Side-chain choices for a minibinder against a Rhodococcus STAS domain protein

The target was a STAS domain-containing protein from Rhodococcus. Its site was a patch of helices and adjoining loops, where exposed hydrophobic side chains lay among small polar residues and several charges.

Target sequence: MTQDSPASLATLLADPVDTPFDLRVSDGIVHVSGDIDLVTAPRLENTVRGAVTASTTVRLDLSGVEFFSSAGVTALENVLRDLPGGIEAVIAPSPRVMRTLTILGLDRSVPVVADAAELAPR

The starting minibinder, 83 residues long: SFPKDYENMTYEEMKEYIRELLEEGIPDEEILDRMAEIMYKYGRADLVLDALLDVAIAEDNDSLVDIARYLRKEYLEYKRRNQ

Structure prediction before any mutation:
């Protein structure tokens, strides 16, 4: 009886709004949005690996990512292990994402920039 | 939330459980013992270790980060060798 819970209005009005997980590859840039966690990290890994294979190097745009878990860091490390140098840079991580990258040491393997303008034009 | 079933707990629920333990003041050593018990009984090591490390980072618990990172690395290397 009390189980009438159409996706609650609170969920629809939550702030911040859940960003749908999405991966878009364009001009050697992988654009990521939404959350990267245990569930989504395999898709991140596969997409980045495919993009590196197709373009030799890619840039990874994390500006649309609110949460980037340890599984996400592992996904990128797997790509770099198999395809050294394949990720040229990580672009525009939020302060929260940057903190995870720093703690787990990815920033010592891949340059991280606040803005794509810091990188040479492709 | 009150955990009902460790065997079917999601990654998000496991993170919330670990946060609750930290908020209750449970020492890191006891948290690690409880996580080890869950992994032993239910075999969900990848979920538990990911949740533990991600919460430790989010809570700025440096000592727990160091331990969780080490355990997770060892488990991932073991899993890779056995796949």
């Amino acid at each position: 009886m009390t189980q009438d819970s159409p996706a609650s209005l609170a969920t629809l009005l939550a702030d911040p709004v859940d960003t749908p997980f999405d991966l878009r590859v364009s001009d050697g840039i992988v654009h990521v949005s939404g959350d990267i966690d245990l569930v989504t990290a395999p898709r991140l890994e596969n997409t980045v690996r495919g993009a590196v294979t197709a373009s030799t190097t890619v840039r990874l745009d994390l500006s649309g990512v609110e949460f980037f878990s340890s599984a996400g860091v592992t996904a990128l490390e797997n790509v770099l292990r198999d395809l050294p140098g394949g990720i040229e840079a990580v672009i525009a991580p939020s302060p929260r994402v940057m903190r995870t990258l720093t703690i787990l040491g990815l920033d010592r393997s891949v340059p991280v920039v606040a803005d794509a303008a810091e990188l040479a034009p492709r | 939330s009150f955990p009902k079933d460790y065997e079917n707990m999601t990654y998000e629920e496991m993170k919330e459980y670990i946060r609750e333990l930290l908020e209750e003041g449970i020492p890191d050593e006891e948290i690690l013992d409880r996580m080890a018990e869950i992994m032993y009984k239910y075999g969900r090591a990848d979920l538990v270790l990911d949740a533990l490390l991600d919460v430790a980072i989010a809570e700025d618990n440096d000592s727990l980060v160091d331990i969780a990172r080490y355990l997770r690395k060892e488990y991932l290397e073991y899993k890779r060798r056995n796949q």

All structures and binding effects here were computed rather than measured, so however plausible, they remain predictions.

In the starting model, binder helix 3 set Leu53, Asp54 and Ile57 against a surface formed by target Phe67, Ser69, Ser70, Ile103 and Leu104. Binder Tyr11 in helix 1, Asp60 in a loop, and Arg69 and Arg72 in helix 4 also reached the target. Each round mutated the current lead, initially this design, and was judged against it.

Round 1 made Asp50→Val and Ala58→Glu in helix 3, and predicted recognition of the target was poorer. Asp50 had only grazed target Leu38, Ser70 and Ala71, whereas valine packed against Leu38 and Ala71. Glu58 reached target Phe67, which alanine had not, and binder Tyr11 and Ile57 lost contact with target Asp37 and Leu104, respectively. A carboxylate beside an aromatic ring may have been costly, but the mutations were not tested apart. Neither was kept.

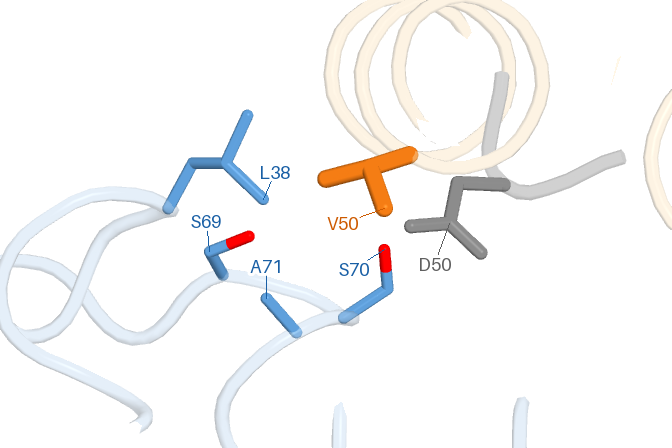
Asp50→Val near target Leu38, Ser70 and Ala71, with the old side chain gray, the new one orange and target residues blue. Each close-up shows one of several predicted models, with close polar atoms joined by dashes; the discussion ignores those that don't recur across predictions.

Round 2 introduced Arg69→Tyr and Arg80→Tyr in helix 4, and the substitutions greatly reduced predicted affinity. Arg69 had hydrogen bonded to the backbone of target Ile103 and Leu104. Both arginines had also sat near like charges, target Arg108 and Arg81 respectively, but removing that possible repulsion was evidently not enough. The variant could not be placed reliably on the target, leaving no tyrosine contacts to interpret, and it was dropped.

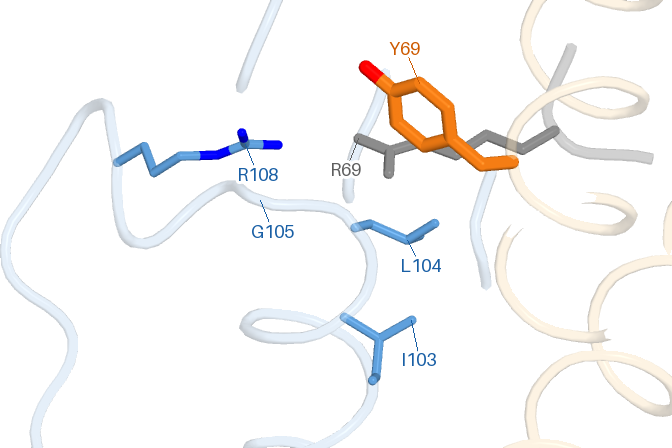
Arg69→Tyr with target Ile103, Leu104 and Arg108.

In round 3, the model suggested that Glu12→Lys and Lys15→Met, both in helix 1, enhanced recognition. Glu12 had been close to another acid, target Asp37, while Lys12 formed a salt bridge with target Asp18. Position 15 only brushed target Phe67 with either side chain. Trading repulsion for attraction seemed the likeliest explanation, though the methionine could have contributed. This variant became the current lead.

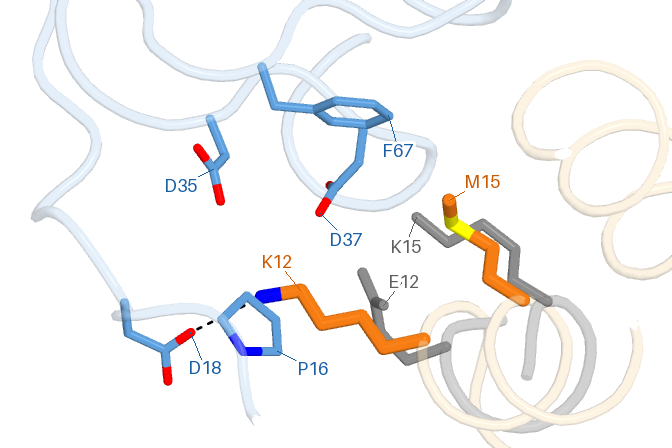
Glu12→Lys and Lys15→Met with target Asp18, Asp37 and Phe67.

Round 4 tried Arg69→Ile and Leu71→Met in helix 4, and modelled recognition was essentially intact. Isoleucine gave up the hydrogen bonds to the target backbone, but still packed against target Leu104 and brought no positive charge near target Arg108. Those effects may have roughly cancelled. Binder position 71 had no lasting contact in either form. The lead was unchanged.

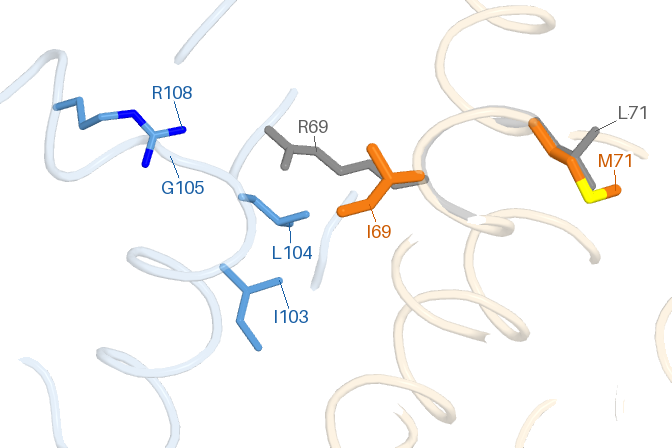
Arg69→Ile and Leu71→Met with target Ile103, Leu104 and Arg108.

Round 5 combined Asp60→Pro in the loop with Arg72→Lys in helix 4, which sharply reduced predicted affinity. Asp60 had formed a salt bridge with target Arg99, and Arg72 had hydrogen bonded to target Thr74 and the backbone of Ser70. Proline removed the charge and probably restricted the loop, while lysine offered less hydrogen-bonding versatility. No dependable complex emerged to show which mattered more, and both were discarded.

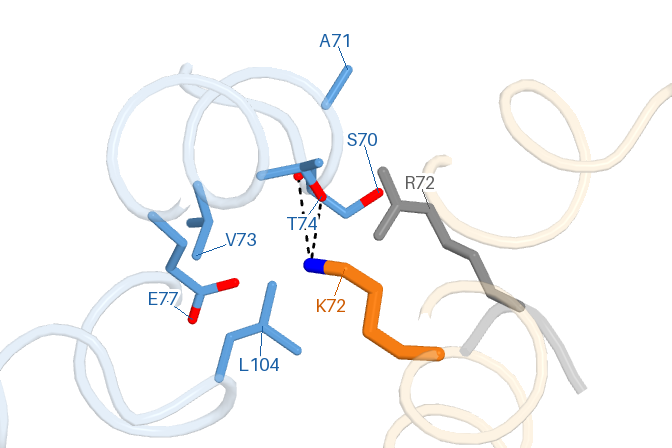
Arg72→Lys with target Ser70, Thr74, Glu77 and Leu104.

For round 6, the model suggested that Leu47→Phe in helix 3, together with Arg72→Lys, strongly hindered recognition. Phenylalanine packed against target Leu38, which leucine had scarcely reached. Lysine kept the hydrogen bonds to target Ser70 and Thr74 but no longer packed against Ser70, and binder Arg69 lost its bond to the backbone of target Ile103. These modest changes did not fully explain so large a drop. The lead stood.

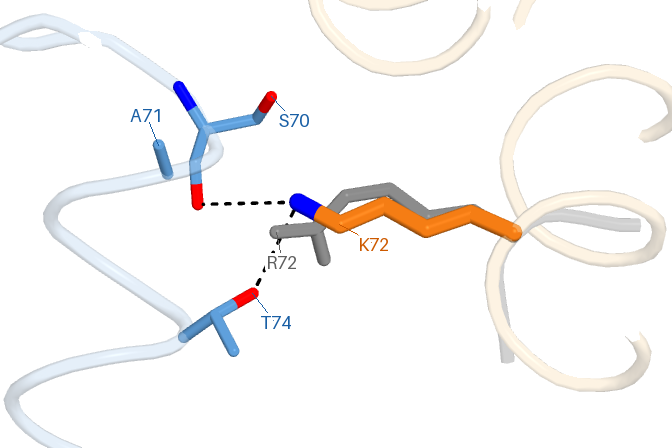
Arg72→Lys with target Ser70, Ala71 and Thr74.

In the Tyr11→Ile and Asp60→Asn variant of round 7, predicted recognition was much poorer. Tyr11 had rested against target Asp37, whereas isoleucine made no steady contact. Neutral Asn60 only skimmed target Arg99, where aspartate had made a salt bridge. The binder shifted, and its Asp54 lost its hydrogen bonds to target Ser70, which bonded to binder Asp50 instead. One or both of the original side chains may therefore have helped hold helix 3 in register. The variant was rejected.

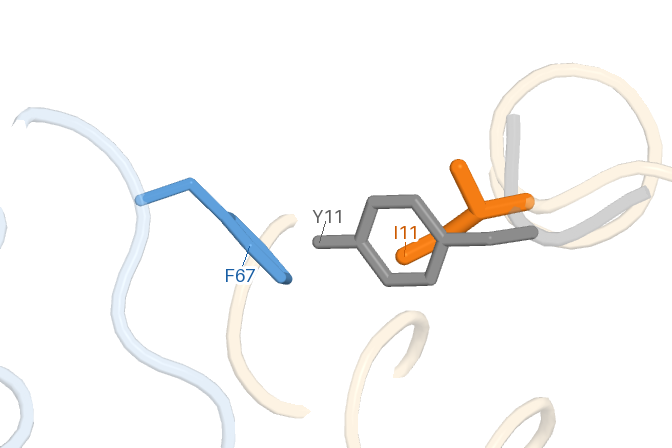
Tyr11→Ile with target Phe67.

Round 8 made Tyr11→Ser and Leu53→Ala, substitutions that greatly reduced computed affinity. The tyrosine had lain against target Asp37 and the leucine against target Ser70. Shrinking both presumably removed packing surface from helices 1 and 3 at once, although the model found no trustworthy arrangement in which to check that. Neither was retained.

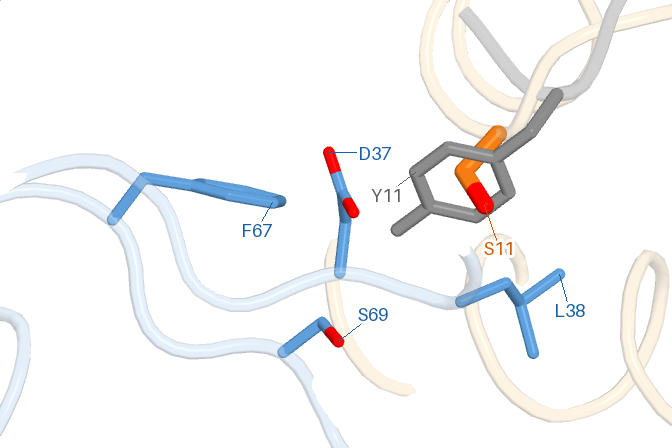
Tyr11→Ser with target Asp37, Leu38, Phe67 and Ser69.

In round 9, the model indicated that Met15→Tyr and Arg72→Tyr severely hindered recognition. Met15 had been at the fringe of target Phe67, while Arg72 had bonded to target Ser70 and Thr74. A rigid ring may have been unable to follow the arginine's path to those polar groups, but the binder's placement was too uncertain to tell. The current lead stayed.

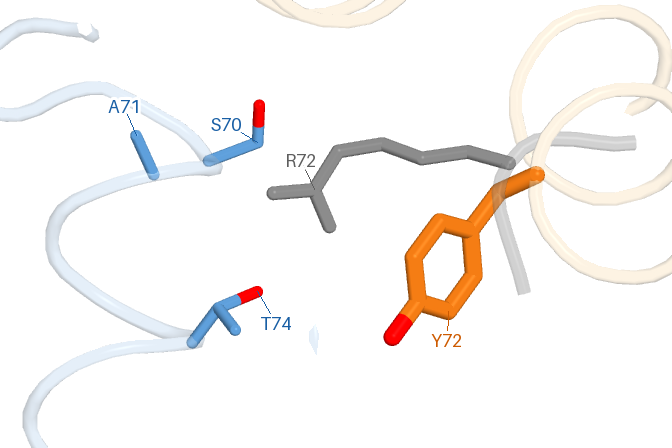
Arg72→Tyr with target Ser70, Ala71 and Thr74.

Round 10 tested Asp54→Glu and Asp60→Ser, and predicted recognition was far poorer. Asp54 had fitted against target Phe67 and Ser69 while hydrogen bonding to Ser70, including its backbone. The longer glutamate paired with target Arg96 instead, and Ser60 did not engage target Arg99. The binder moved, with its Asp50 again taking up target Ser70. This suggested that reach mattered as well as charge at position 54, although the lost loop salt bridge could also have driven the shift. Both mutations were dropped.

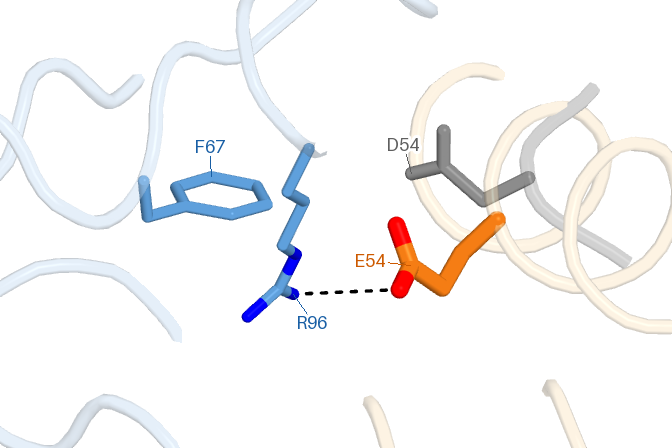
Asp54→Glu with target Phe67 and Arg96.

Round 11 paired Asp50→Val with Asn61→Gln in the loop, and the substitutions greatly enhanced predicted affinity. Valine again packed against target Leu38 and Ala71, which aspartate had hardly touched, while position 61 had no regular contact before or after. Binder Leu47 now packed against target Leu38, binder Val65 met target Ile103, and binder Asp54 gained a hydrogen bond to target Ser69. Some contacts with target Leu104 were lost.

A nonpolar side chain plausibly suited the leucine and alanine patch better than a carboxylate did. That made Glu58 the more likely liability in round 1, though the parent designs differed and valine was never tested alone. Both mutations joined Lys12 and Met15 in the current lead.

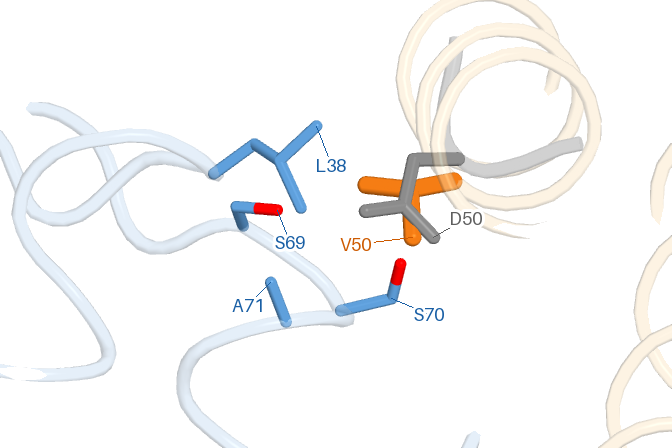
Asp50→Val with target Leu38, Ser69, Ser70 and Ala71.

For round 12, the model suggested that Leu71→Met and Tyr75→Phe did not appreciably affect recognition. Neither helix 4 position engaged the target consistently, with the old side chains or the new, so these conservative swaps probably had little to act on. They were not carried forward.

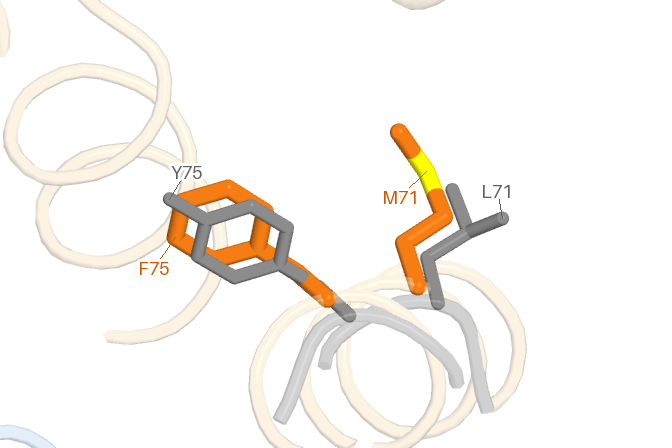
Leu71→Met and Tyr75→Phe, with no target residue near enough to draw.

In round 13's variant, carrying Asp46→Glu in helix 3 and Leu71→Met, predicted recognition was about the same. The longer Glu46 reached target Leu38, where aspartate had made no stable contact, but binder Val65 lost touch with target Ile103. Met71 again stayed out of the interface. An extra contact between an acid and a leucine apparently offered little net benefit, and the lead was retained.

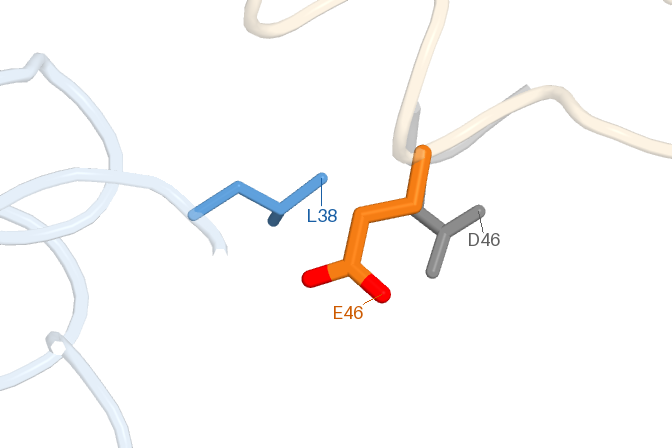
Asp46→Glu with target Leu38.

Round 14 introduced Leu53→Thr and Asp54→Thr, which steeply reduced expected affinity. Leu53 had packed against target Ser70 and Leu104, and Asp54 had hydrogen bonded to target Ser69 and Ser70. Threonine lacked the leucine's reach and the aspartate's charge, and adjacent beta-branched residues may also have weakened helix 3. No credible bound structure was obtained, and the pair was discarded.

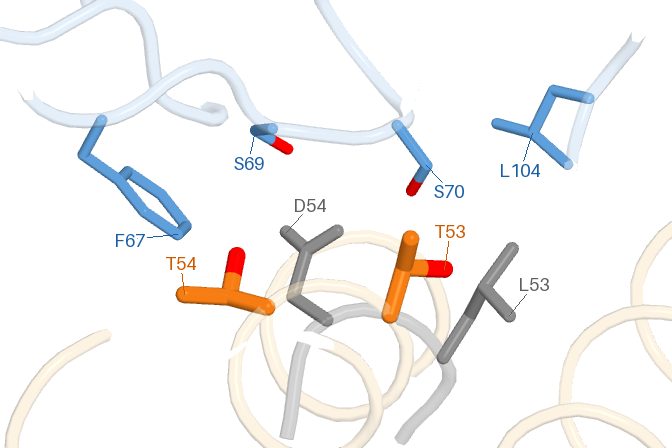
Leu53→Thr and Asp54→Thr with target Phe67, Ser69, Ser70 and Leu104.

In round 15, the model suggested that Val65→Leu and Arg72→Met, both in helix 4, greatly hindered recognition. Leucine preserved the valine's contact with target Ile103. In the current lead, Arg72 hydrogen bonded to target Thr74, formed a salt bridge with Glu77 and lay against Leu104, and methionine maintained none of this. Binder Leu47 and Arg69 also lost packing, although Ile57 gained some. Losing the arginine's polar head seemed the likelier cause, consistent with the earlier replacements there. Neither mutation was kept.

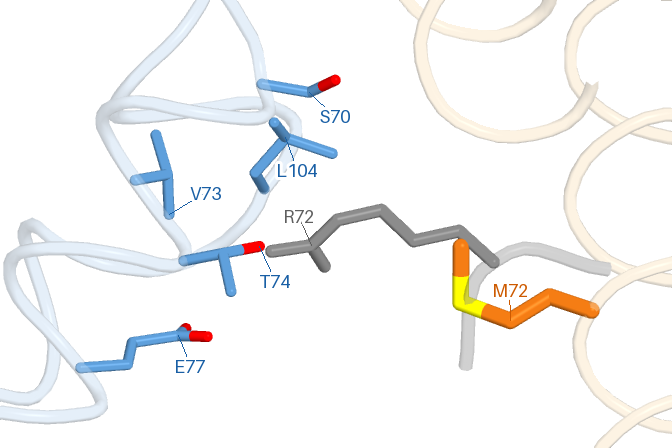
Arg72→Met with target Ser70, Thr74, Glu77 and Leu104.

Round 16 made Ser63→Glu and Tyr70→Pro in helix 4, and computed recognition was poorer. Neither binder position had a persistent target contact before or after. Elsewhere, binder Val65 and Arg69 lost packing against target Ile103, as did Val50 against target Ala71, despite gains at binder Met15 and Ile57. Proline may have distorted the helix and affected the interface indirectly. The lead was unchanged.

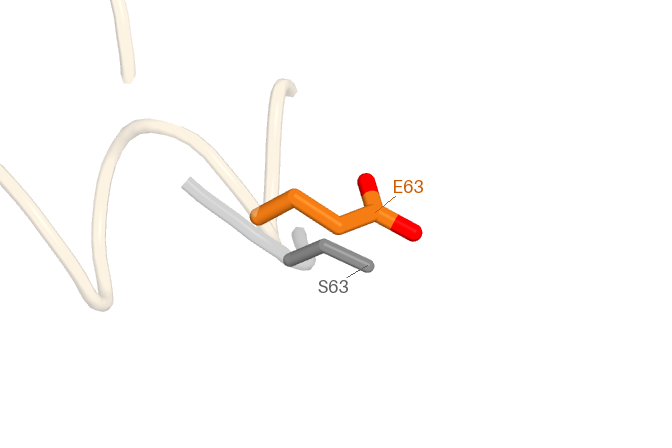
Ser63→Glu, with no target residue close enough to show.

Round 17 combined Arg69→Ile with Tyr75→Phe, and the substitutions were roughly neutral for predicted affinity. Isoleucine kept the packing against target Leu104 but lost the arginine's contacts with target Ile103, as did binder Val65 its own. Position 75 remained uninvolved. As in round 4, hydrogen bonding from position 69 appeared dispensable when packing remained. The pair was not adopted.

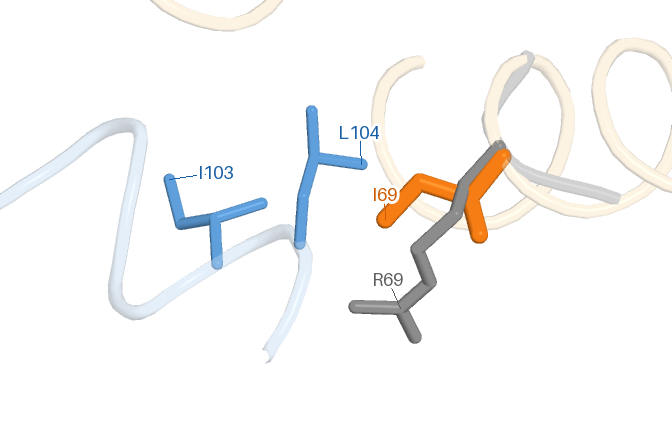
Arg69→Ile with target Ile103 and Leu104.

The best design overall came from round 11 and carried Glu12→Lys, Lys15→Met, Asp50→Val and Asn61→Gln. It was predicted to bind far better than the start, with a confidently modelled interface.

Final sequence: SFPKDYENMTYKEMMEYIRELLEEGIPDEEILDRMAEIMYKYGRADLVLVALLDVAIAEDQDSLVDIARYLRKEYLEYKRRNQ

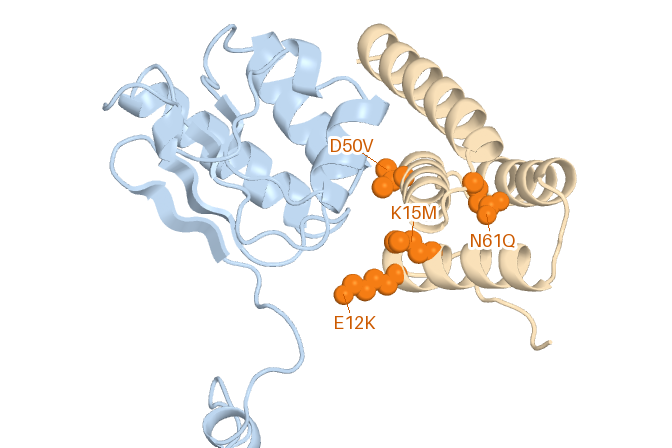
The final complex, with the target pale blue, the binder pale orange and side chains that differ from the start as orange spheres.

For this target, the predictions favored a polar center flanked by hydrophobic packing. At the center, the binder's short Asp54 hydrogen bonded to target Ser69 and Ser70. On one side, binder Leu47 and Val50 covered the target's Leu38 and Ala71 patch, with the aromatic Tyr11 against target Asp37 and Leu38. On the other, aliphatic binder Leu53, Ile57 and Val65 covered target Ile103 and Leu104, where position 69 could be either arginine or isoleucine.

They also favored complementary charges: binder Arg72 by target Thr74 and Glu77, binder Asp60 opposite target Arg99, and lysine over glutamate at binder position 12, near the target's aspartates. Every variant that replaced binder Tyr11, Leu53, Asp54, Asp60 or Arg72 was predicted to be far worse, although mutations always came in pairs, so individual blame remained an inference. With the same caveat, the predictions argued against acids at binder positions 50 and 58, tyrosines at 69 and 80 together, and proline within helix 4.